The target was competence protein ComFB from an unclassified Spirochaetota bacterium, possibly just one domain of it. The site was a mostly helical surface mixing hydrophobic and acidic side chains, with some loop residues alongside.

Target sequence: MGLEDKYDLEKLRNRTMELVLKKIEKLMEERDDFCKCENCILDLVAYTLNHVKPFYMTSLLGPLDGGKKEKRIELEIDLAIKGGLKRIKEHPHHEDNKNISKYD

The binder was a nanobody (VHH), and the first lead had this sequence: QWQLVESGGGLVQAGGSLRLSCTASGFTGEPILMGWYRQTAGNEREWVAFILELGTAGYADSVKGRFTISRDNAKNTVYLQMNSLKPEDTAVYYCAATQVILRSGRYQIVRYWGQGTPVTVSS

Backbone model:
Amino acid sequence: MGLEDKYDLEKLRNRTMELVLKKIEKLMEERDDFCKCENCILDLVAYTLNHVKPFYMTSLLGPLDGGKKEKRIELEIDLAIKGGLKRIKEHPHHEDNKNISKYD
Amino acid sequence: QWQLVESGGGLVQAGGSLRLSCTASGFTGEPILMGWYRQTAGNEREWVAFILELGTAGYADSVKGRFTISRDNAKNTVYLQMNSLKPEDTAVYYCAATQVILRSGRYQIVRYWGQGTPVTVSS
Repeated sequence: MGLEDKYDLEKLRNRTMELVLKKIEKLMEERDDFCKCENCILDLVAYTLNHVKPFYMTSLLGPLDGGKKEKRIELEIDLAIKGGLKRIKEHPHHEDNKNISKYD
Repeated sequence: QWQLVESGGGLVQAGGSLRLSCTASGFTGEPILMGWYRQTAGNEREWVAFILELGTAGYADSVKGRFTISRDNAKNTVYLQMNSLKPEDTAVYYCAATQVILRSGRYQIVRYWGQGTPVTVSS
């Protein structure tokens, strides 16, 4: 019997991933200077996640540092997004969505 | 075990409407986006639309203005409202869910597929 059988592991949250997804979604609503097709958006997400560190937390512990760690992570995310936008602009993926098994 | 269950396909005349739905269950983590693809015989699957968790959507040019994707997070269900249907929209429509997984220290994109729901638009 493992930890997942005894405890509700859904309470563990990767806060960095949550922030990345929210920031990219907001970016899509605010800017029109990049491609918003599914493949380009997924490339941006993957690039961004692979250039920041994960941060796991639970809802039981509020932000003990007044949100200072979250602010630092947000700055790292902004830098990673800037690099990701440059990458998808230089290497667009919007016409190559036919062979999805290559992502595995 | 995860499942993606599509419904709402069928036969409709050109100019008509259909609403597809897809309910996701059993995923270890929440998918980062869900969407629809379609496929005709002898061709590769074609992306149609996707929707993110907070409701931001993207559409293929061929369906913009005619199709609308929406979601109900409480039901883990995504809908594709298809209006002004054309014979060219005839296809098997597949629901897709996309996850990010951590594999060998890197985040990777993995996509999961439903069984498909056929749509036929007659002239």

No binding experiments stand behind what follows; the structures and outcomes are all predictions.

## Design 1: I32V+T56N+Y107G

In the starting binder, I32 in CDR1 touched target L21, while T56 in CDR2 hydrogen-bonded to target E25 and E29 and touched M28. Y107 in CDR3 lay against target M17, L49 and N50, with a hydrogen bond to N14 and a backbone one to N50.

In silico, the three substitutions sharply lowered affinity. The binder could not be placed reliably, and no single substitution could be blamed from this design alone.

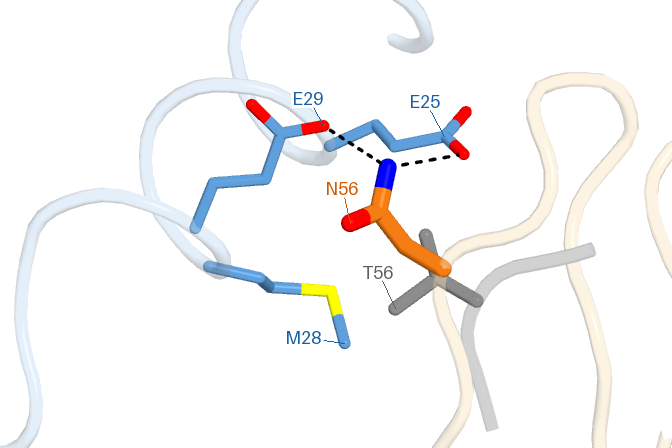
T56N, with the old side chain in gray, the new one in orange, and target E25, M28 and E29 in blue. Each close-up shows one of several predicted models, with close polar atoms joined by dashes; the text counts only contacts that most of the models share.

## Design 2: Y107E

Here glutamate replaced the binder tyrosine that covered target M17 and L49. The affinity prediction was a steep decline from the current lead, with no dependable bound structure. A carboxylate was probably a poor replacement for a ring against those hydrophobic side chains.

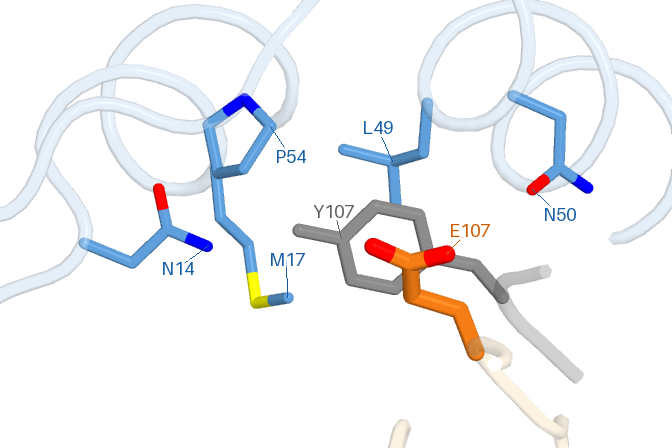
Y107E laid onto the earlier pose, near target N14, M17, L49 and N50.

## Design 3: I32T+L33I+Y107F

Binder I32 had touched target L21, its CDR1 neighbor L33 had met target E38 and L42, and binder Y107 had covered target M17 and L49. The combined change badly hurt predicted binding and left the pose uncertain. Added polarity at 32, altered branching at 33 and the missing hydroxyl at 107 could not be separated here.

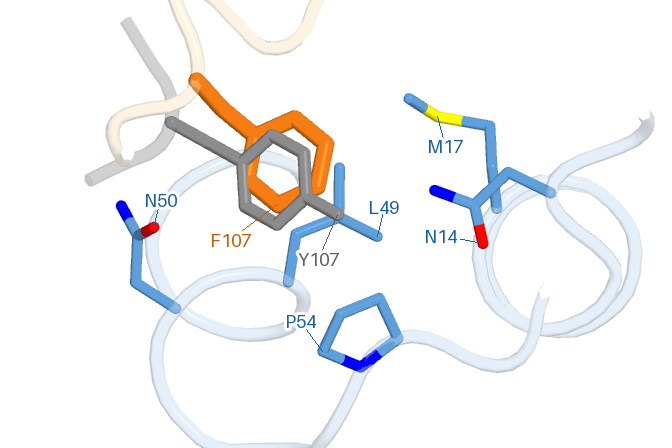
Y107F with target N14, M17, L49 and N50.

## Design 4: T56Y

Tyrosine replaced the CDR2 threonine that hydrogen-bonded to target E25 and E29. The variant roughly kept its modelled affinity and was not carried forward. Y56 retained the backbone bond to target E25 and contact with E25 and M28, but the side-chain hydrogen bonds went, and binder F50 lost target I41. Those bonds may have mattered little, or the ring may have compensated.

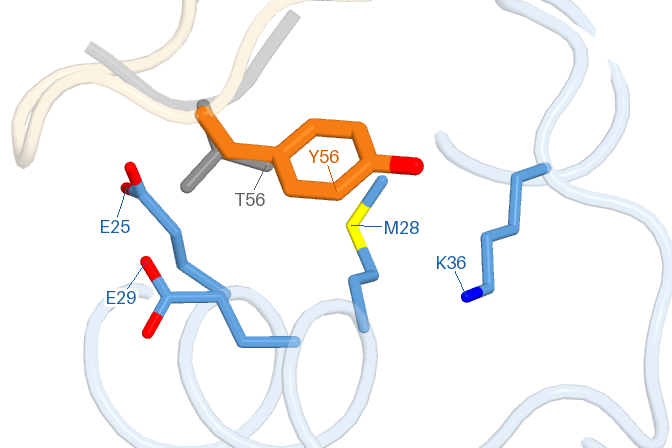
T56Y with target E25, M28, E29 and K36.

## Design 5: F50E

Binder F50 in CDR2 rested against target M28, E38 and I41. In silico, glutamate here greatly lowered affinity, and no trustworthy pose emerged. The likely cost was both lost hydrophobic contact and a negative charge placed beside target E38.

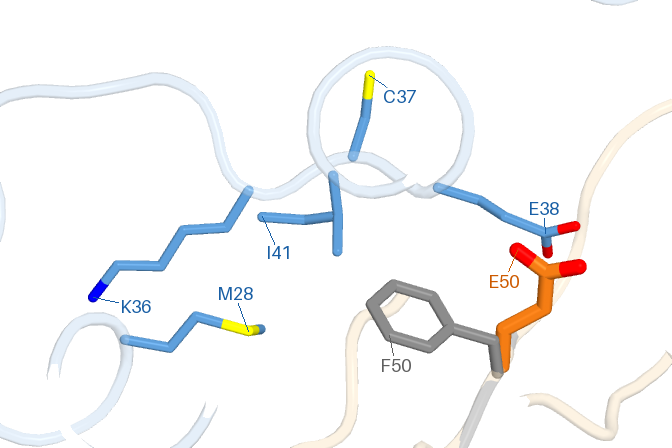
F50E laid onto the earlier pose, near target M28, E38 and I41.

## Design 6: L33K+Y107Q+R111V

Binder L33 had touched target E38 and L42, and binder Y107 the target's M17/L49 patch. R111 in CDR3 had formed a salt bridge with target E38 and touched I100.

Computed affinity showed a large decline from the current lead, without a reliable pose. Losing hydrophobic contact and losing the salt bridge were both plausible causes, but their shares were unknown.

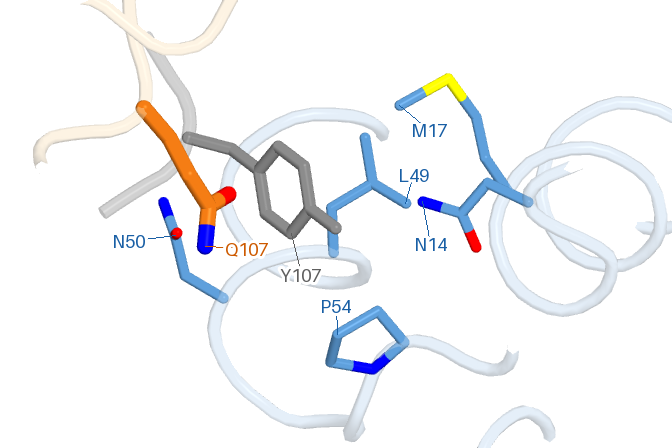
Y107Q laid onto the earlier pose, near target N14, M17, L49 and N50.

## Design 7: L33I

This substitution swapped the binder leucine against target E38 and L42 for its isomer. The change hurt predicted binding, and the new contacts could not be assigned with confidence. Since size and hydrophobicity hardly changed, shape was the likely issue: isoleucine branches closer to the backbone and may have fitted less well.

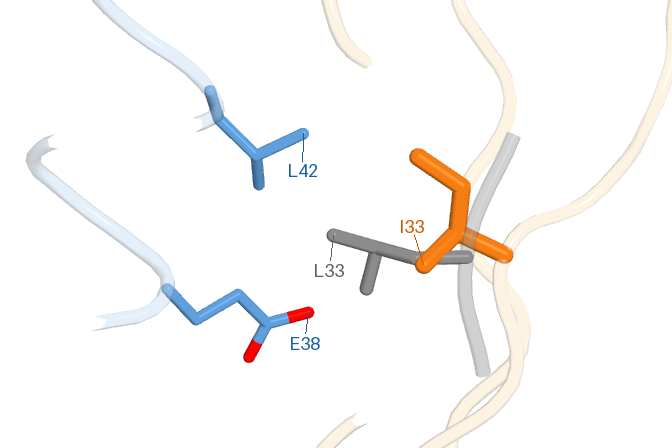
L33I with target E38 and L42.

## Design 8: Y107G

Glycine removed the whole binder side chain that lay over target M17, L49 and N50. The variant lost much of its predicted affinity and had no well-defined pose. Lost contact area, perhaps with a floppier CDR3, could explain that. This substitution alone could therefore have accounted for a large drop in design 1.

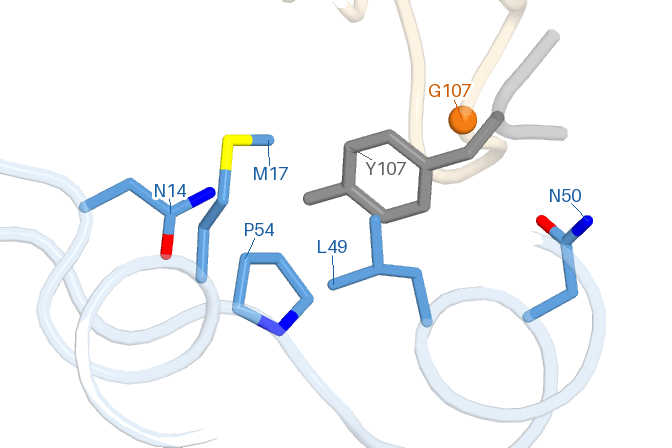
Y107G laid onto the earlier pose, near target M17, L49 and N50.

## Design 9: L52D

Binder L52 in CDR2 sat against E25 and M28 on a target helix. In silico, aspartate lowered affinity severely, leaving the complex unresolved. A short acidic side chain would be expected to repel target E25 while offering little to the methionine.

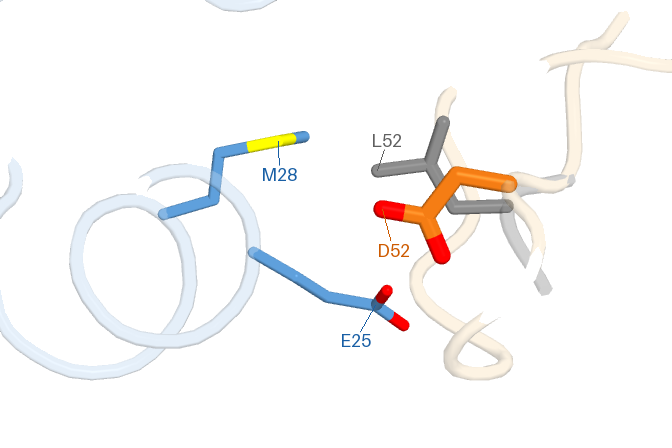
L52D laid onto the earlier pose, near target E25 and M28.

## Design 10: Y107L

Leucine took the place of the binder ring on the target's M17/L49 patch. The affinity prediction was a large decline from the current lead, with no credible pose. Hydrophobicity alone was apparently insufficient, which suggested a need for the reach or flat face of an aromatic ring.

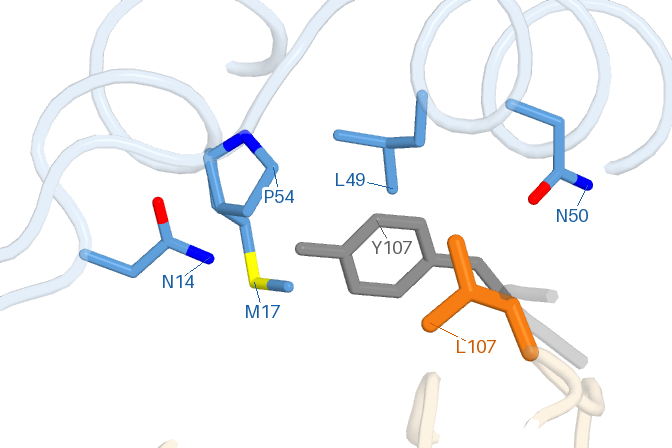
Y107L laid onto the earlier pose, near target M17, L49 and N50.

## Design 11: F50W+G55Y+R111Y

Binder F50 had touched target M28, E38 and I41, binder G55 had made a backbone hydrogen bond to target E25, and binder R111 had paired with target E38.

The change hurt modelled binding greatly, and the pose became unreliable. Crowding at 50, backbone strain from replacing glycine, or the lost salt bridge might each have contributed.

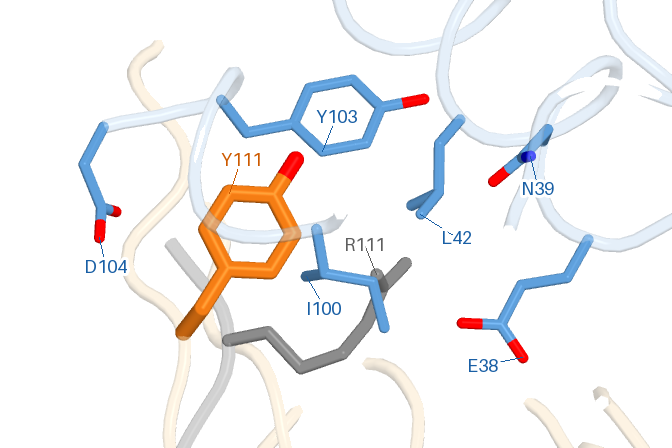
R111Y laid onto the earlier pose, near target E38, N39, L42 and I100.

## Design 12: L54F

Binder L54 in CDR2 contacted only target E25, to which it also made a backbone hydrogen bond. The L54F variant gained predicted affinity and became the current lead.

F54 kept those interactions and also reached target E18, L21 and K22, while binder R111 added a hydrogen bond to target N39. The ring probably helped by covering more of the helix, where even glutamate and lysine offer nonpolar stems.

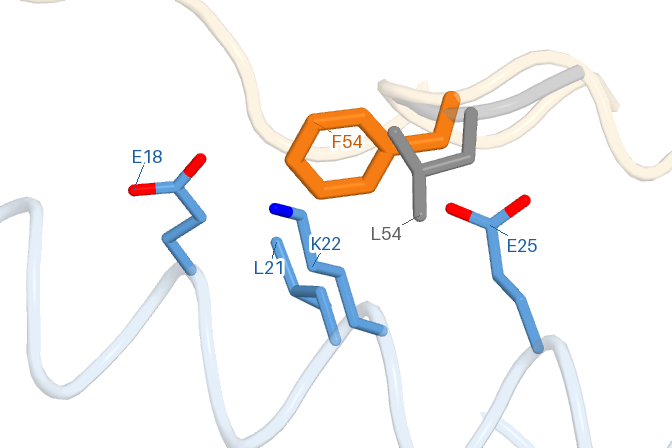
L54F with target E18, L21, K22 and E25.

## Design 13: V100L

Binder V100 in CDR3 touched target M17 and L49. In silico, V100L raised affinity, so it joined L54F in the current lead. L100 touched target M17 but no longer L49, and binder F50 picked up target C37. These contacts did not clearly explain the gain.

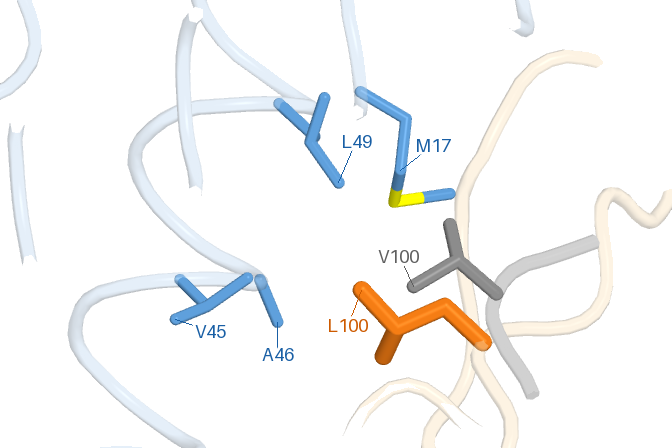
V100L with target M17, V45, A46 and L49.

## Design 14: E53L+G58N+L102W

In CDR2, E53 lay against target L21 and G58 only grazed target K36. In CDR3, L102 touched target R13. The affinity prediction was an improvement over the current lead, and all three substitutions were carried forward.

L53 and W102 kept their predecessors' partners, while N58 hydrogen-bonded to the backbone of target K36. Binder L100 gained target V45, and binder Y107 gained target R13. Meanwhile, framework W47 lost its packing against target C37 and E38, and binder R106 lost target N50.

Removing a charge near an acidic helix, adding a hydrogen bond and setting an indole beside arginine were all plausible benefits, but none was isolated.

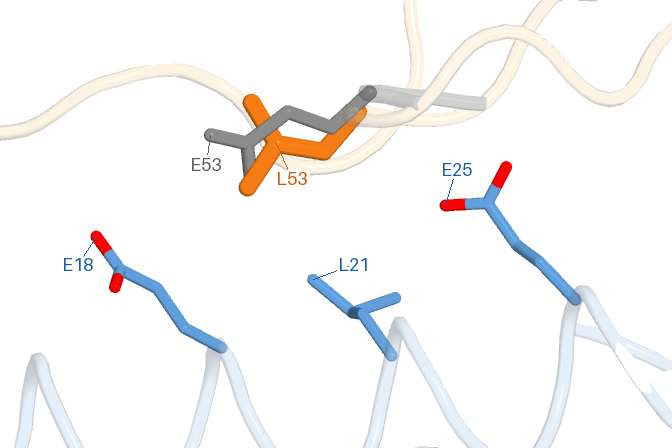
E53L with target E18, L21 and E25.

## Design 15: L100V

This substitution restored valine where binder L100 now touched target V45 and A46. The change was about neutral for predicted binding, and the lead kept leucine.

V100 returned to target M17 and L49, while binder L53, Y107 and I109 lost target L21, M17 and L42, respectively. Leucine's earlier advantage apparently depended on the surrounding sequence.

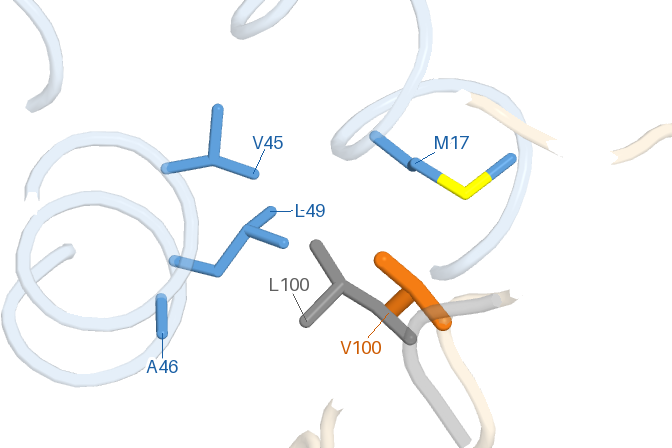
L100V with target M17, V45, A46 and L49.

## Design 16: T28H+L53Q+I109L

Binder T28 in CDR1 had no consistent target contact, binder L53 touched target L21, and I109 in CDR3 met target L42, A46 and Y103. The variant kept about the same computed affinity and was not adopted.

Binder H28 still had no steady partner, and L109 kept the same contacts. Q53 held target L21 and added a backbone hydrogen bond to E25, while binder R111 lost its bond to target S101. These positions seemed tolerant, although opposing effects could have cancelled.

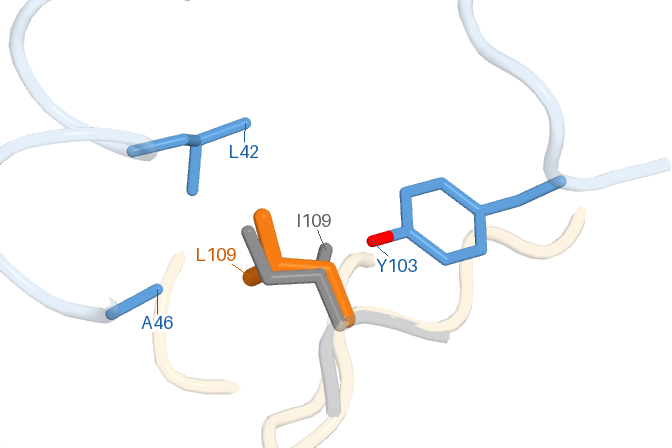
I109L with target L42, A46 and Y103.

## Design 17: T98N

Binder T98 in CDR3 rested on target L42. In silico, T98N left affinity essentially unaltered, and the lead stayed as it was.

N98 still touched target L42, which may have been all this position needed. Binder L100 shifted from target V45 and A46 to M17 and L49, binder Y107 hydrogen-bonded to the backbone of target R13, and binder I32 lost target M17.

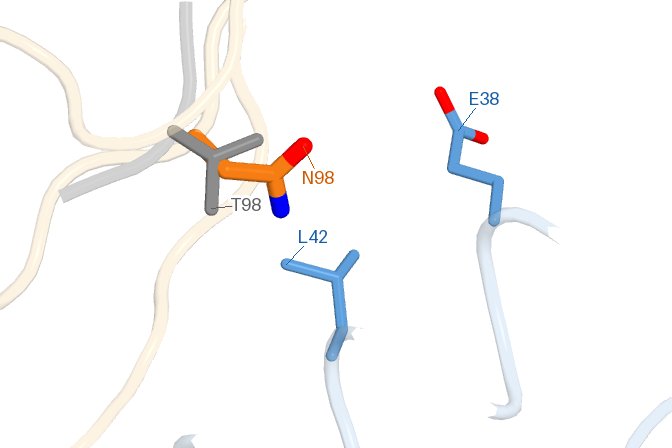
T98N with target E38 and L42.

## Design 18: Y107F

This substitution removed the hydroxyl from binder Y107, which now touched target R13, M17, L49 and N50. Predicted affinity showed no real departure from the current lead, which kept tyrosine.

F107 retained target R13, L49 and N50, including the backbone bond to N50. It lost target M17, which binder L100 picked up while giving up target V45. The ring thus seemed to matter more than the hydroxyl, at least in this background. That cast suspicion on the CDR1 substitutions in design 3, though that design had a different parent.

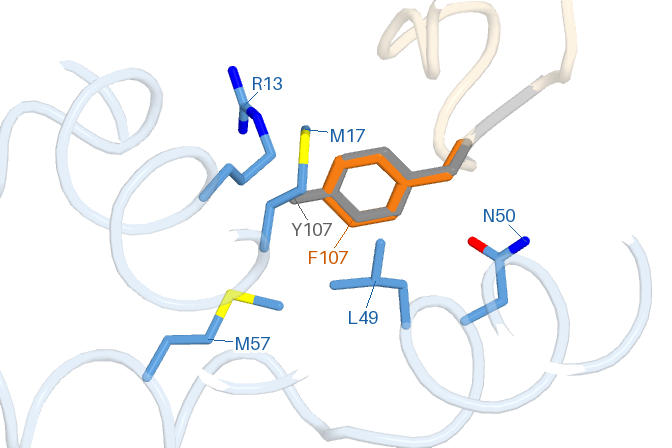
Y107F with target R13, M17, L49 and N50.

## The overall best and what the predictions favor

Design 14 was the best overall, with far better predicted binding than the start. It carried E53L+L54F+G58N+V100L+L102W.

Final sequence: QWQLVESGGGLVQAGGSLRLSCTASGFTGEPILMGWYRQTAGNEREWVAFILLFGTANYADSVKGRFTISRDNAKNTVYLQMNSLKPEDTAVYYCAATQLIWRSGRYQIVRYWGQGTPVTVSS

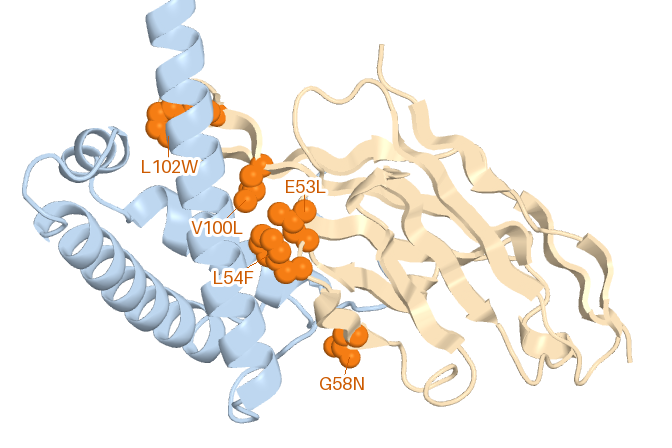
The final complex, with the target in pale blue, the binder in pale orange and side chains that differ from the start as orange spheres.

In CDR2, the predictions favor hydrophobic cover for the target surface from E18 to M28: binder F50, L52 and phenylalanine at 54, with backbone hydrogen bonds from binder residues 54 to 56 to target E25. Binder L53, N58 and the CDR3 residue W102 are supported only as a set.

In CDR3, they favor tyrosine or phenylalanine at 107 against target L49 and N50, and an aliphatic residue at 100, where leucine matched or beat valine. In CDR1, they favor leucine at 33 beside target E38 and L42. Target E38 also took hydrogen bonds from framework Y37 and W47 and a salt bridge from binder R111, which look worth keeping although none was tested alone. Binder positions 56 and 98, and probably 53 and 109, allowed some variation.

The binder substitutions to avoid, on these predictions, are acidic residues at 50 or 52, isoleucine at 33, and those that remove the aromatic ring at 107.